How does a protein grip a surface where greasy side chains sit among acids? The target, a DUF1027 domain-containing protein from the Terrabacteria group, poses that problem. Its site combines a strand (Ile3, Glu4, Thr5), helical residues (Ile22, Thr23, Val26) and loop residues (Met1, Glu6, Phe20, Asp21). A binder must cover the nonpolar parts without stranding the polar ones.

Target sequence: MIIETEVGSFEIVKNYRDAFDITKFVERYVDVAFDRYTYIVGDMASDILRLRGFSQDPKGVNGYKKIPDYINESCNHNCPFYVLKRIKKEQVKV

Starting nanobody: QVQLQESGGGLVQPGGSLRLSCAASGLTSSIQLMGWFRQAPGKEREFVAMIAWNSPSTDYADSVKGRFTISRDNGKNTVYLQMDSLKPEDTAVYYCAASRRFSSAYRRPEKYDSWGQGTQVTVSS

The predicted pose of the binder on its target:
């Protein structure tokens, strides 16, 4: 599923327990924190949405292959979470 | 392009109910956000309600909270506005709007790409 927002275009890769709320995602999104990341994970481990960015480089310190370990450490008690993948679209001339 | 057609308006007594429908056609897969706005004579178009298309997010103007309910049927590309406990001040032309992009500024009419022609709601004693 593809979402189009004022902060970018994303594919919803995972939406565990219907965690994704587009309004709360956009409200929590901070461009200087997340624009450089291809993957964004949102979780509700403390009843407040937390966002974490992961890179497309699987070997990096914040590589996307670390997402499962992050979820296991952060989402105690099967907390709701989602994984978004940023989509780069060609700019359409207006 | 998305084309929008409202229906369900009419004349109703105070305290009555109406259900508005907004049928979308065309590039309906591009819809991310739907809203209802209204315009009374001599006033600017004002926000009534919004619903995100692929998320459970909704919001309402304070003047209609608890009386109006927005909902959607994505299989029919249709958004509904259930209006209960109607008051004379709800009298207006009601417009459906759609946007290809979600925006946190969804209360602003300029954030919407497509508009219906409107349906008249009249609440008169």
């Amino acid at each position: 599923m593809i979402i189009e927002t004022e902060v970018g275009s994303f594919e919803i890769v995972k939406n565990y327990r219907d965690a994704f709320d587009i309004t709360k995602f956009v409200e929590r999104y901070v461009d200087v924190a997340f624009d450089r990341y291809t993957y964004i994970v949102g979780d509700m481990a403390s009843d407040i949405l937390r966002l974490r960015g992961f890179s497309q480089d699987p070997k990096g310190v914040n590589g996307y292959k670390k997402i499962p370990d992050y979820i296991n450490e952060s989402c105690n008690h099967n907390c709701p979470f989602y994984v978004l993948k940023r989509i780069k679209k060609e700019q359409v001339k207006v | 392009q998305v084309q929008l057609q409202e229906s369900g308006g009419g004349l109703v007594q105070p305290g009555g109910s109406l259900r508005l429908s907004c049928a979308a056609s065309g590039l309906t897969s591009s819809i991310q956000l739907m809203g209802w706005f209204r315009q009374a004579p001599g006033k600017e178009r004002e926000f009534v309600a919004m619903i995100a298309w692929n998320s459970p997010s909704t919001d309402y103007a304070d003047s209609v909270k608890g009386r109006f309910t927005i909902s959607r049927d994505n299989g029919k590309n249709t958004v509904y506005l259930q209006m209960d406990s109607l008051k004379p001040e709800d009298t207006a032309v009601y417009y459906c709007a759609a946007s290809r992009r979600f925006s946190s500024a969804y209360r602003r009419p300029e954030k919407y790409d497509s508009w219906g022609q409107g349906t008249q709601v009249t609440v008169s004693s």

Numbering is sequential along each chain, with no antibody scheme; every residue discussed from 32 upward is the binder's, and lower numbers are the target's. All structures and outcomes are computed, with no experiment behind them.

The starting design, our first lead, meets the site with Gln32 in CDR1, Asn54, Ser55 and Ser57 in CDR2, and Phe102, Ser103 and Ser104 in CDR3.

## Step 1: Asn54 and Ser104

Do N54Y and S104K make this nanobody a better binder?

Result: Yes, the prediction improves, and both edits enter the current lead. Tyr54 rests on the target's Met1, as asparagine did. Lys104 gives up serine's side-chain hydrogen bond to Glu6, keeps the backbone one and reaches Val26, while Arg101 settles against Glu6. Added packing may help, but neither edit can be credited alone.

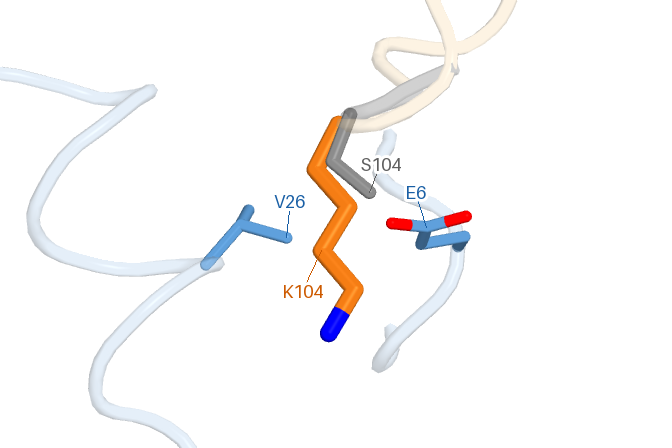
S104K beside the target's Glu6 and Val26, with the old side chain gray, the new one orange and target residues blue. Throughout, dashed lines are the polar contacts of just the one model drawn; only those that persist from model to model count as bonds in the text.

## Step 2: Phe102 and Ser103

Would F102L with S103R be a gain or a loss?

Result: A large predicted loss. In the current lead, Phe102 pairs its backbone with the target's Glu4 and Glu6 and lies against Thr5, Ile22, Thr23 and Val26; Ser103 hydrogen-bonds to Glu6. The variant finds no reliable placement, and either edit could be responsible.

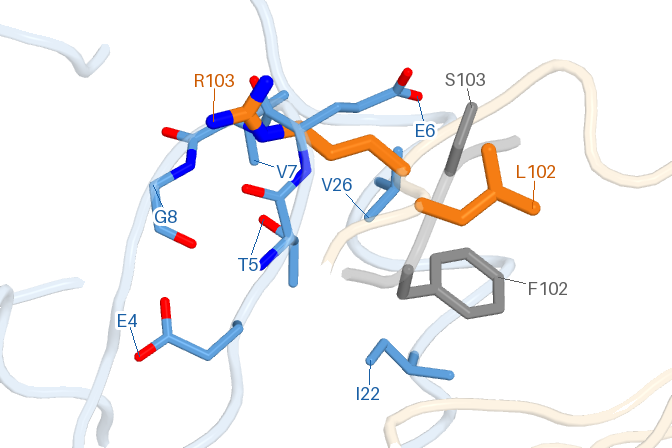
F102L and S103R overlaid on the earlier pose, near target Glu6, Ile22 and Val26.

## Step 3: Trp53

Would W53I disrupt binding?

Result: No, predicted binding looks undisturbed, and the current lead stays. Neither side chain at this CDR2 position makes lasting contact with the target, which probably explains the indifference.

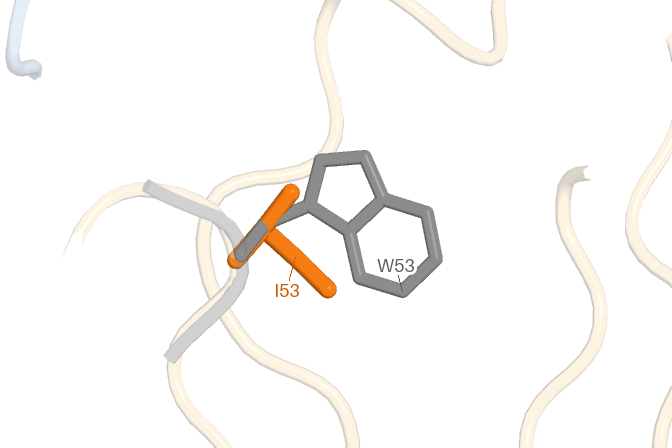
W53I, with no target residue close enough to draw.

## Step 4: Arg101 and Phe102

Do R101H and F102M improve the binder?

Result: No, it is predicted to be far worse. Arg101's packing on the target's Thr5 and Glu6 and the Phe102 ring are replaced together, and no convincing complex emerges. Methionine is greasy but flexible, perhaps a poor substitute for a flat ring.

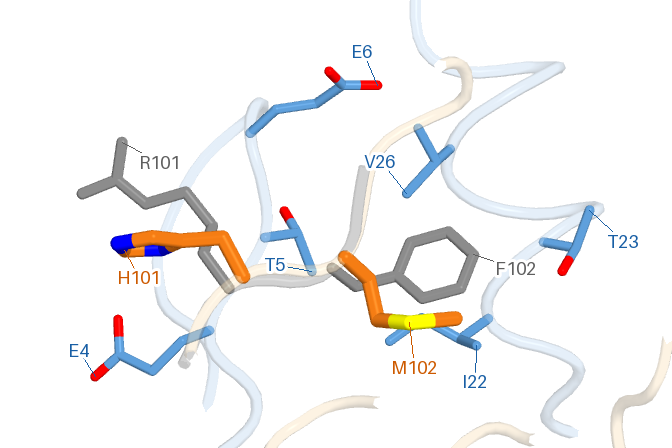
R101H and F102M overlaid on the earlier pose, near target Thr5, Glu6 and Ile22.

## Step 5: Lys104 and Tyr106

Is K104F with Y106H a gain or a loss?

Result: A heavy loss in the model. Lys104 lies by the target's Glu6 and Val26, whereas Tyr106 only grazes Thr23. Removing a positive charge near an acid could hurt, but with two edits and no trustworthy pose, the cause stays open.

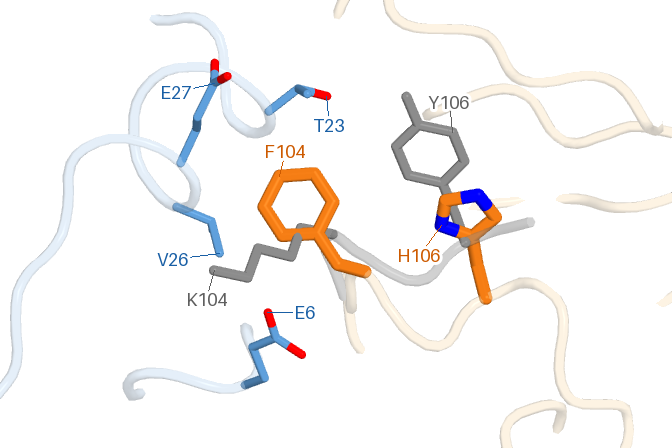
K104F and Y106H near target Glu6, Thr23, Val26 and Glu27.

## Step 6: Phe102

Would F102Y disrupt binding?

Result: No, computed binding is about the same, so phenylalanine stays. Tyrosine keeps the same backbone pairing and packing partners, suggesting that the ring is what matters. Elsewhere, Tyr54 gains contacts, including a backbone hydrogen bond with the target's Ile22, while Ser55 and Gln32 lose some.

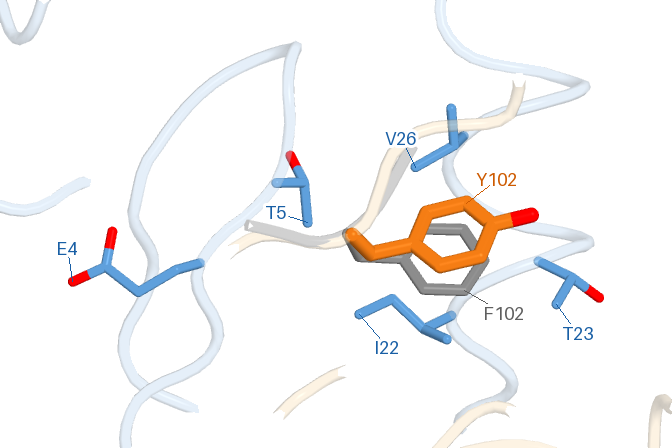
F102Y among target Thr5, Ile22, Thr23 and Val26.

## Step 7: Ser55 and Arg100

Do S55M and R100F make a better binder?

Result: No, a far worse one by prediction. Met55 adds packing on the target's Met1 but cannot supply serine's hydrogen bonds to the Phe20 and Ile22 backbone. Ser57 also loses its bond to Asp21, and Gln32 leaves Ile3. Position 100 merely brushes Glu4 either way, so lost hydrogen bonds are the likelier cause, though Arg100's charge goes too.

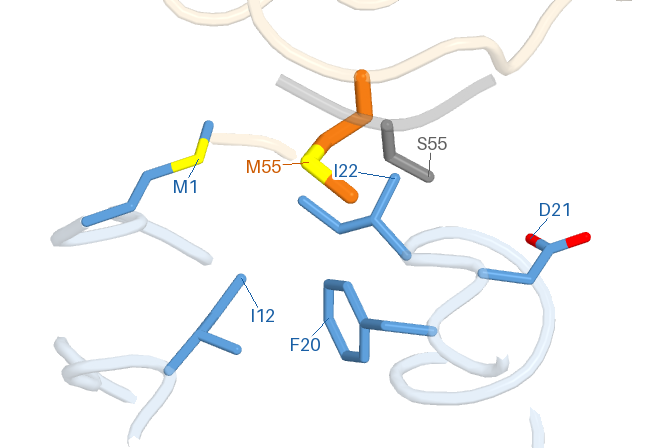
S55M near target Met1, Phe20, Asp21 and Ile22.

## Step 8: Phe102 and Ser103

Would F102V with S103W be a gain or a loss?

Result: A predicted loss. Val102 preserves the backbone pairing but no longer reaches the target's Thr23 or Val26. Trp103 leans on Glu6 without serine's hydrogen bond. New contacts from Ser57 and Tyr106 to the helix apparently fail to compensate.

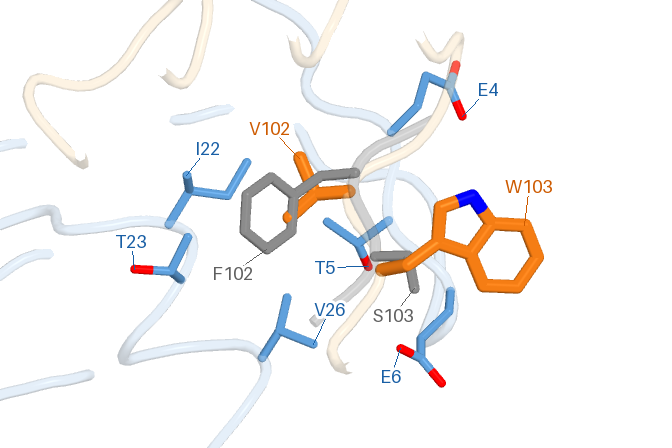
F102V and S103W near target Glu6, Thr23 and Val26.

## Step 9: Phe102

Would F102D disrupt binding?

Result: Yes, modelled binding is severely disrupted, leaving no dependable pose. This single edit shows how much depends on position 102. Aspartate probably fails twice over: it is too short to cover the target's Ile22 and Val26, and it brings negative charge near Glu4 and Glu6.

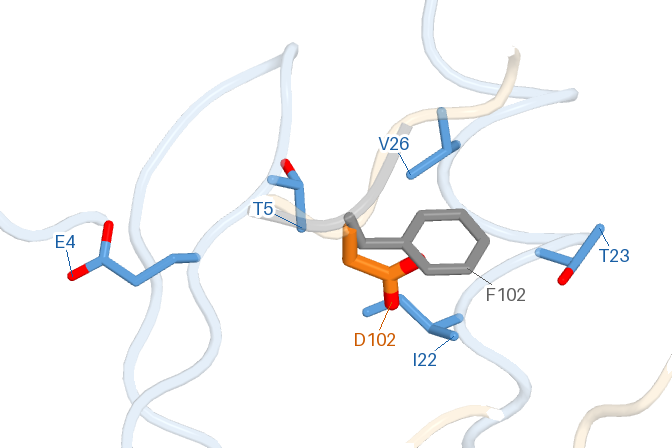
F102D overlaid on the earlier pose, near target Glu4, Ile22 and Val26.

## Step 10: Tyr54

Does Y54V make a better binder?

Result: No, the prediction is little different, and tyrosine stays. Valine keeps the target's Met1 and adds Ile3 and Ile22, while Ser55 and Ser57 each lose a hydrogen bond. This greasy patch seems not to require a ring.

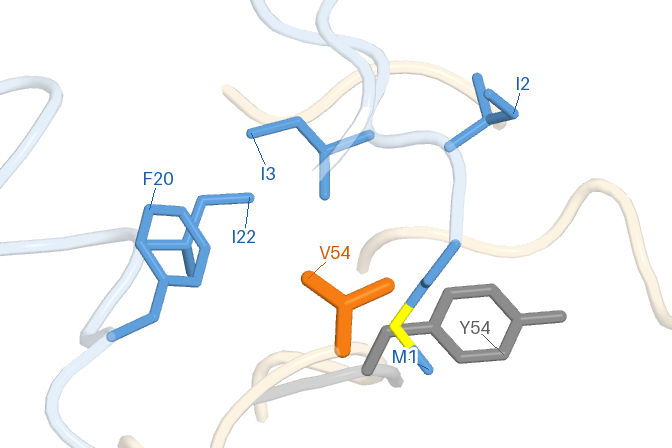
Y54V near target Met1, Ile3 and Ile22.

## Step 11: Arg101 and Phe102

Is R101Y with F102L a gain or a loss?

Result: A large computed loss. Both residues normally lie along the target's strand, and the variant cannot be placed with confidence. Leucine at 102 has now fared badly with two different partners, which casts suspicion on it without isolating it.

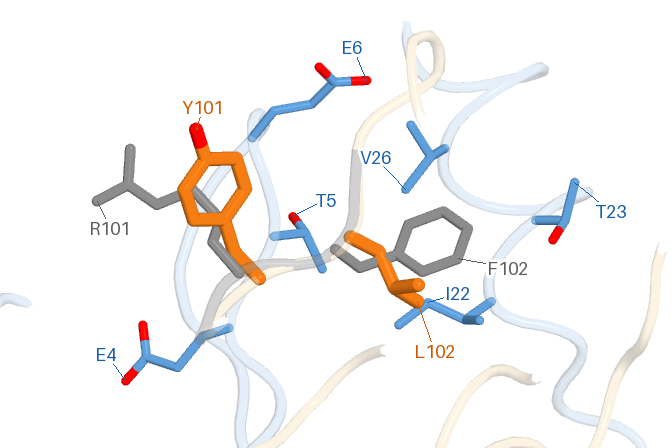
R101Y and F102L overlaid on the earlier pose, near target Thr5, Glu6 and Ile22.

## Step 12: Gln32

Would Q32T disrupt binding?

Result: No, it enhances predicted binding and joins the current lead. Glutamine packs on the target's Ile3 and Glu4 and hydrogen-bonds to the Glu4 backbone; threonine instead touches Ile22. Tyr54 spreads onto Ile3 and Phe20 and pairs its backbone with Ile22, while Ser55 moves to Asp21 and Thr23. The shorter residue may let CDR2 seat better, though a similar Tyr54 shift brings no gain in step 6.

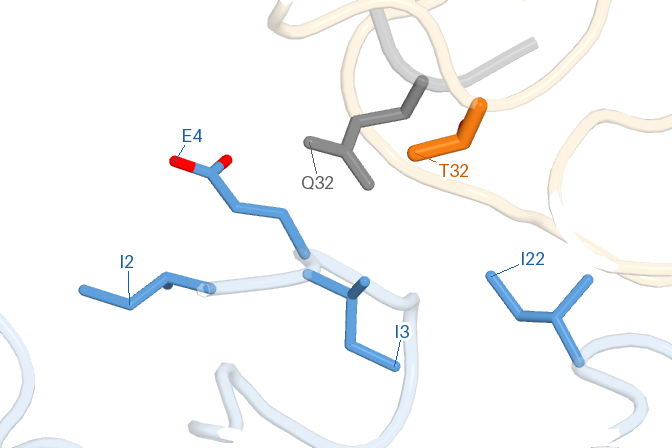
Q32T near target Ile3, Glu4 and Ile22.

## Step 13: Ser55 and Ser57

Do S55H and S57H improve the binder?

Result: No, the prediction is much worse, with no credible docking. Both serines hydrogen-bond to the target's Thr23, and Ser55 also to Asp21. Histidine can form such bonds, but two rings may crowd this spot.

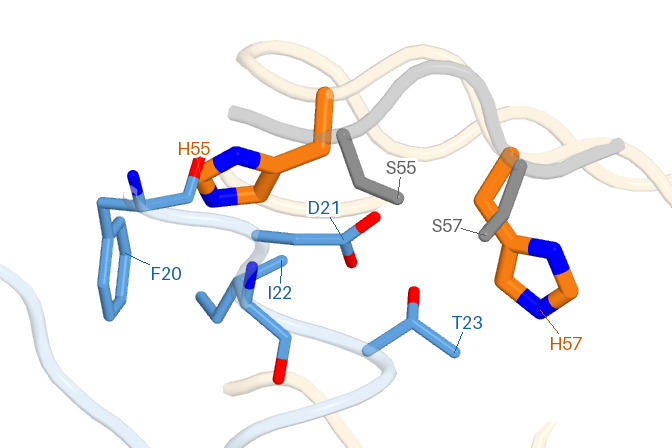
S55H and S57H overlaid on the earlier pose, near target Asp21 and Thr23.

## Step 14: Ser57

Would S57N be a gain or a loss?

Result: A large predicted loss. Asparagine trades serine's hydrogen bond with the target's Thr23 for bonds to Asp21 and the Ile22 backbone. Ser55 gains contacts too, but Thr32 leaves Ile22, and Tyr54 loses Phe20 and its backbone pairing. New bonds here seem to come at the price of the surrounding fit.

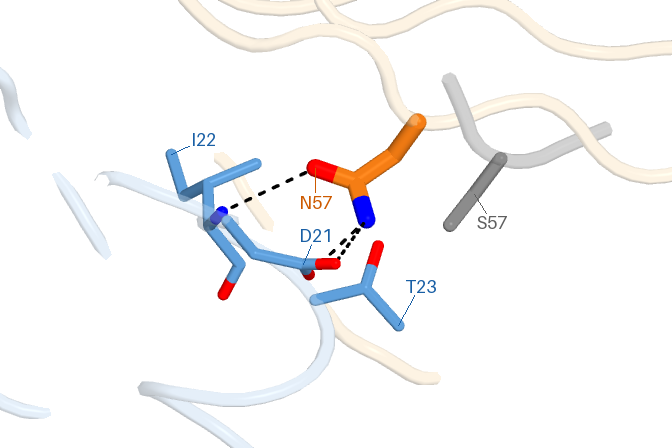
S57N beside target Asp21, Ile22 and Thr23.

## Step 15: Arg101

Would R101H alone disrupt binding?

Result: Yes, computed binding weakens. Arginine runs along the target's Glu4, Thr5 and Glu6, hydrogen-bonding to the backbone of the last two. Histidine loses the Glu4 contact and the Glu6 bond. Being shorter and mostly neutral, it probably suits this acidic stretch less well. The drop is milder than in step 4, hinting that F102M adds harm there, although the leads differ.

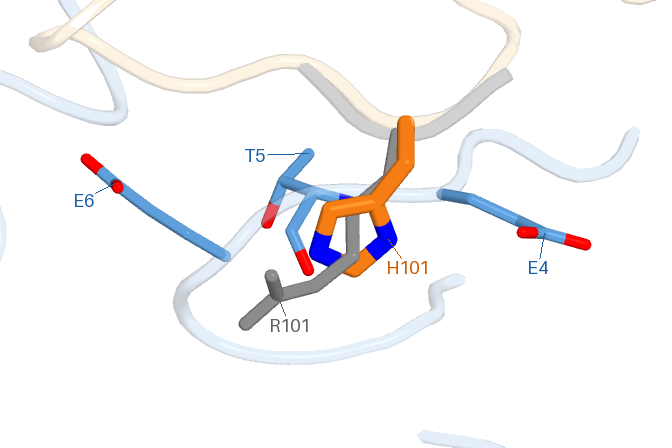
R101H beside target Glu4, Thr5 and Glu6.

## Step 16: Trp53

Does W53R make a better binder?

Result: No, it is no different in the model, and tryptophan stays. Arginine only skims the target's Ile22, where tryptophan has no stable contact, so this position again looks peripheral.

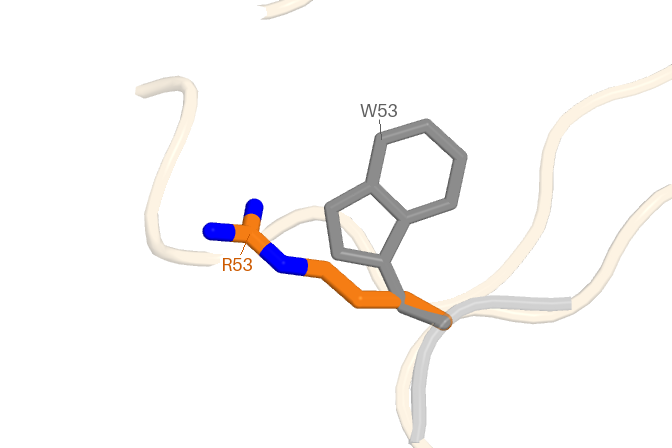
W53R, with no target residue within drawing range.

## Step 17: Ser55

Is S55K a gain or a loss?

Result: A predicted loss. Lysine reaches the target's Asp18 backbone and rests on Asp21, but forfeits serine's bonds to Asp21 and Thr23. Tyr54's backbone pairing and Ser57's packing on Thr23 also disappear. Opposite charge apparently cannot replace a close fit.

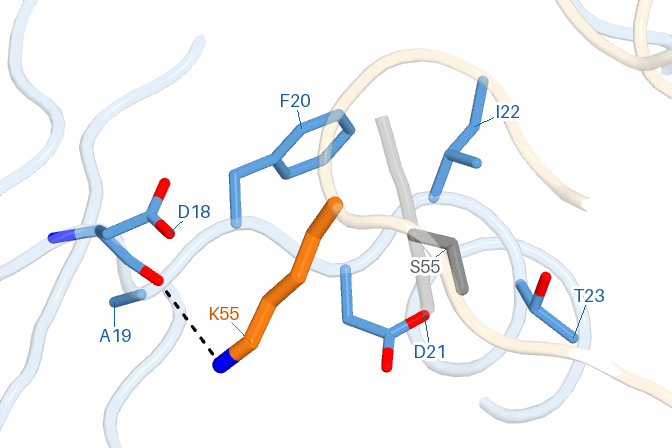
S55K near target Asp18, Asp21 and Thr23.

## What does this target want?

The best design is the lead from step 12, carrying Q32T, N54Y and S104K. It is predicted to be far better than the start, with moderate confidence in its interface.

Final nanobody: QVQLQESGGGLVQPGGSLRLSCAASGLTSSITLMGWFRQAPGKEREFVAMIAWYSPSTDYADSVKGRFTISRDNGKNTVYLQMDSLKPEDTAVYYCAASRRFSKAYRRPEKYDSWGQGTQVTVSS

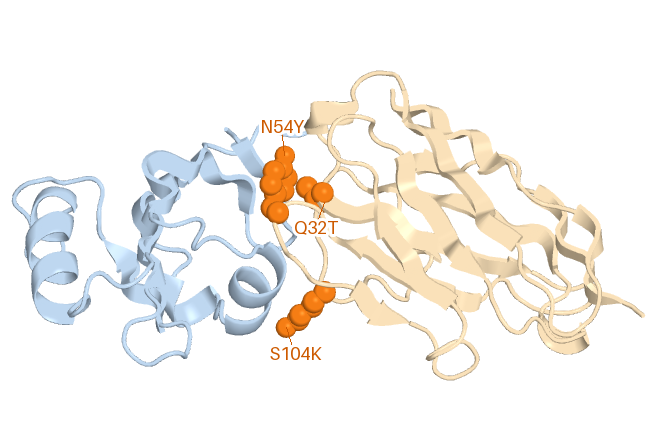
The final complex, with target pale blue, binder pale orange and side chains changed from the start as orange spheres.

The predictions favor an aromatic anchor at binder position 102, phenylalanine or tyrosine, covering the target's Thr5, Ile22, Thr23 and Val26 while its backbone pairs with Glu4 and Glu6. Around it, they favor arginine at 101 along the acidic stretch. Ser103 and Lys104 complete the hold on Glu6, though neither is tested alone.

In CDR2, they favor small hydroxyl side chains at 55 and 57, facing the target's Asp21 and Thr23. Position 54 accepts tyrosine or valine against Met1, while 53 tolerates varied chemistry. In CDR1, threonine at 32 is preferred to glutamine.

The models argue against losing the ring at 102, putting an acid there, or enlarging either CDR2 serine, even when the larger residue offers new contacts.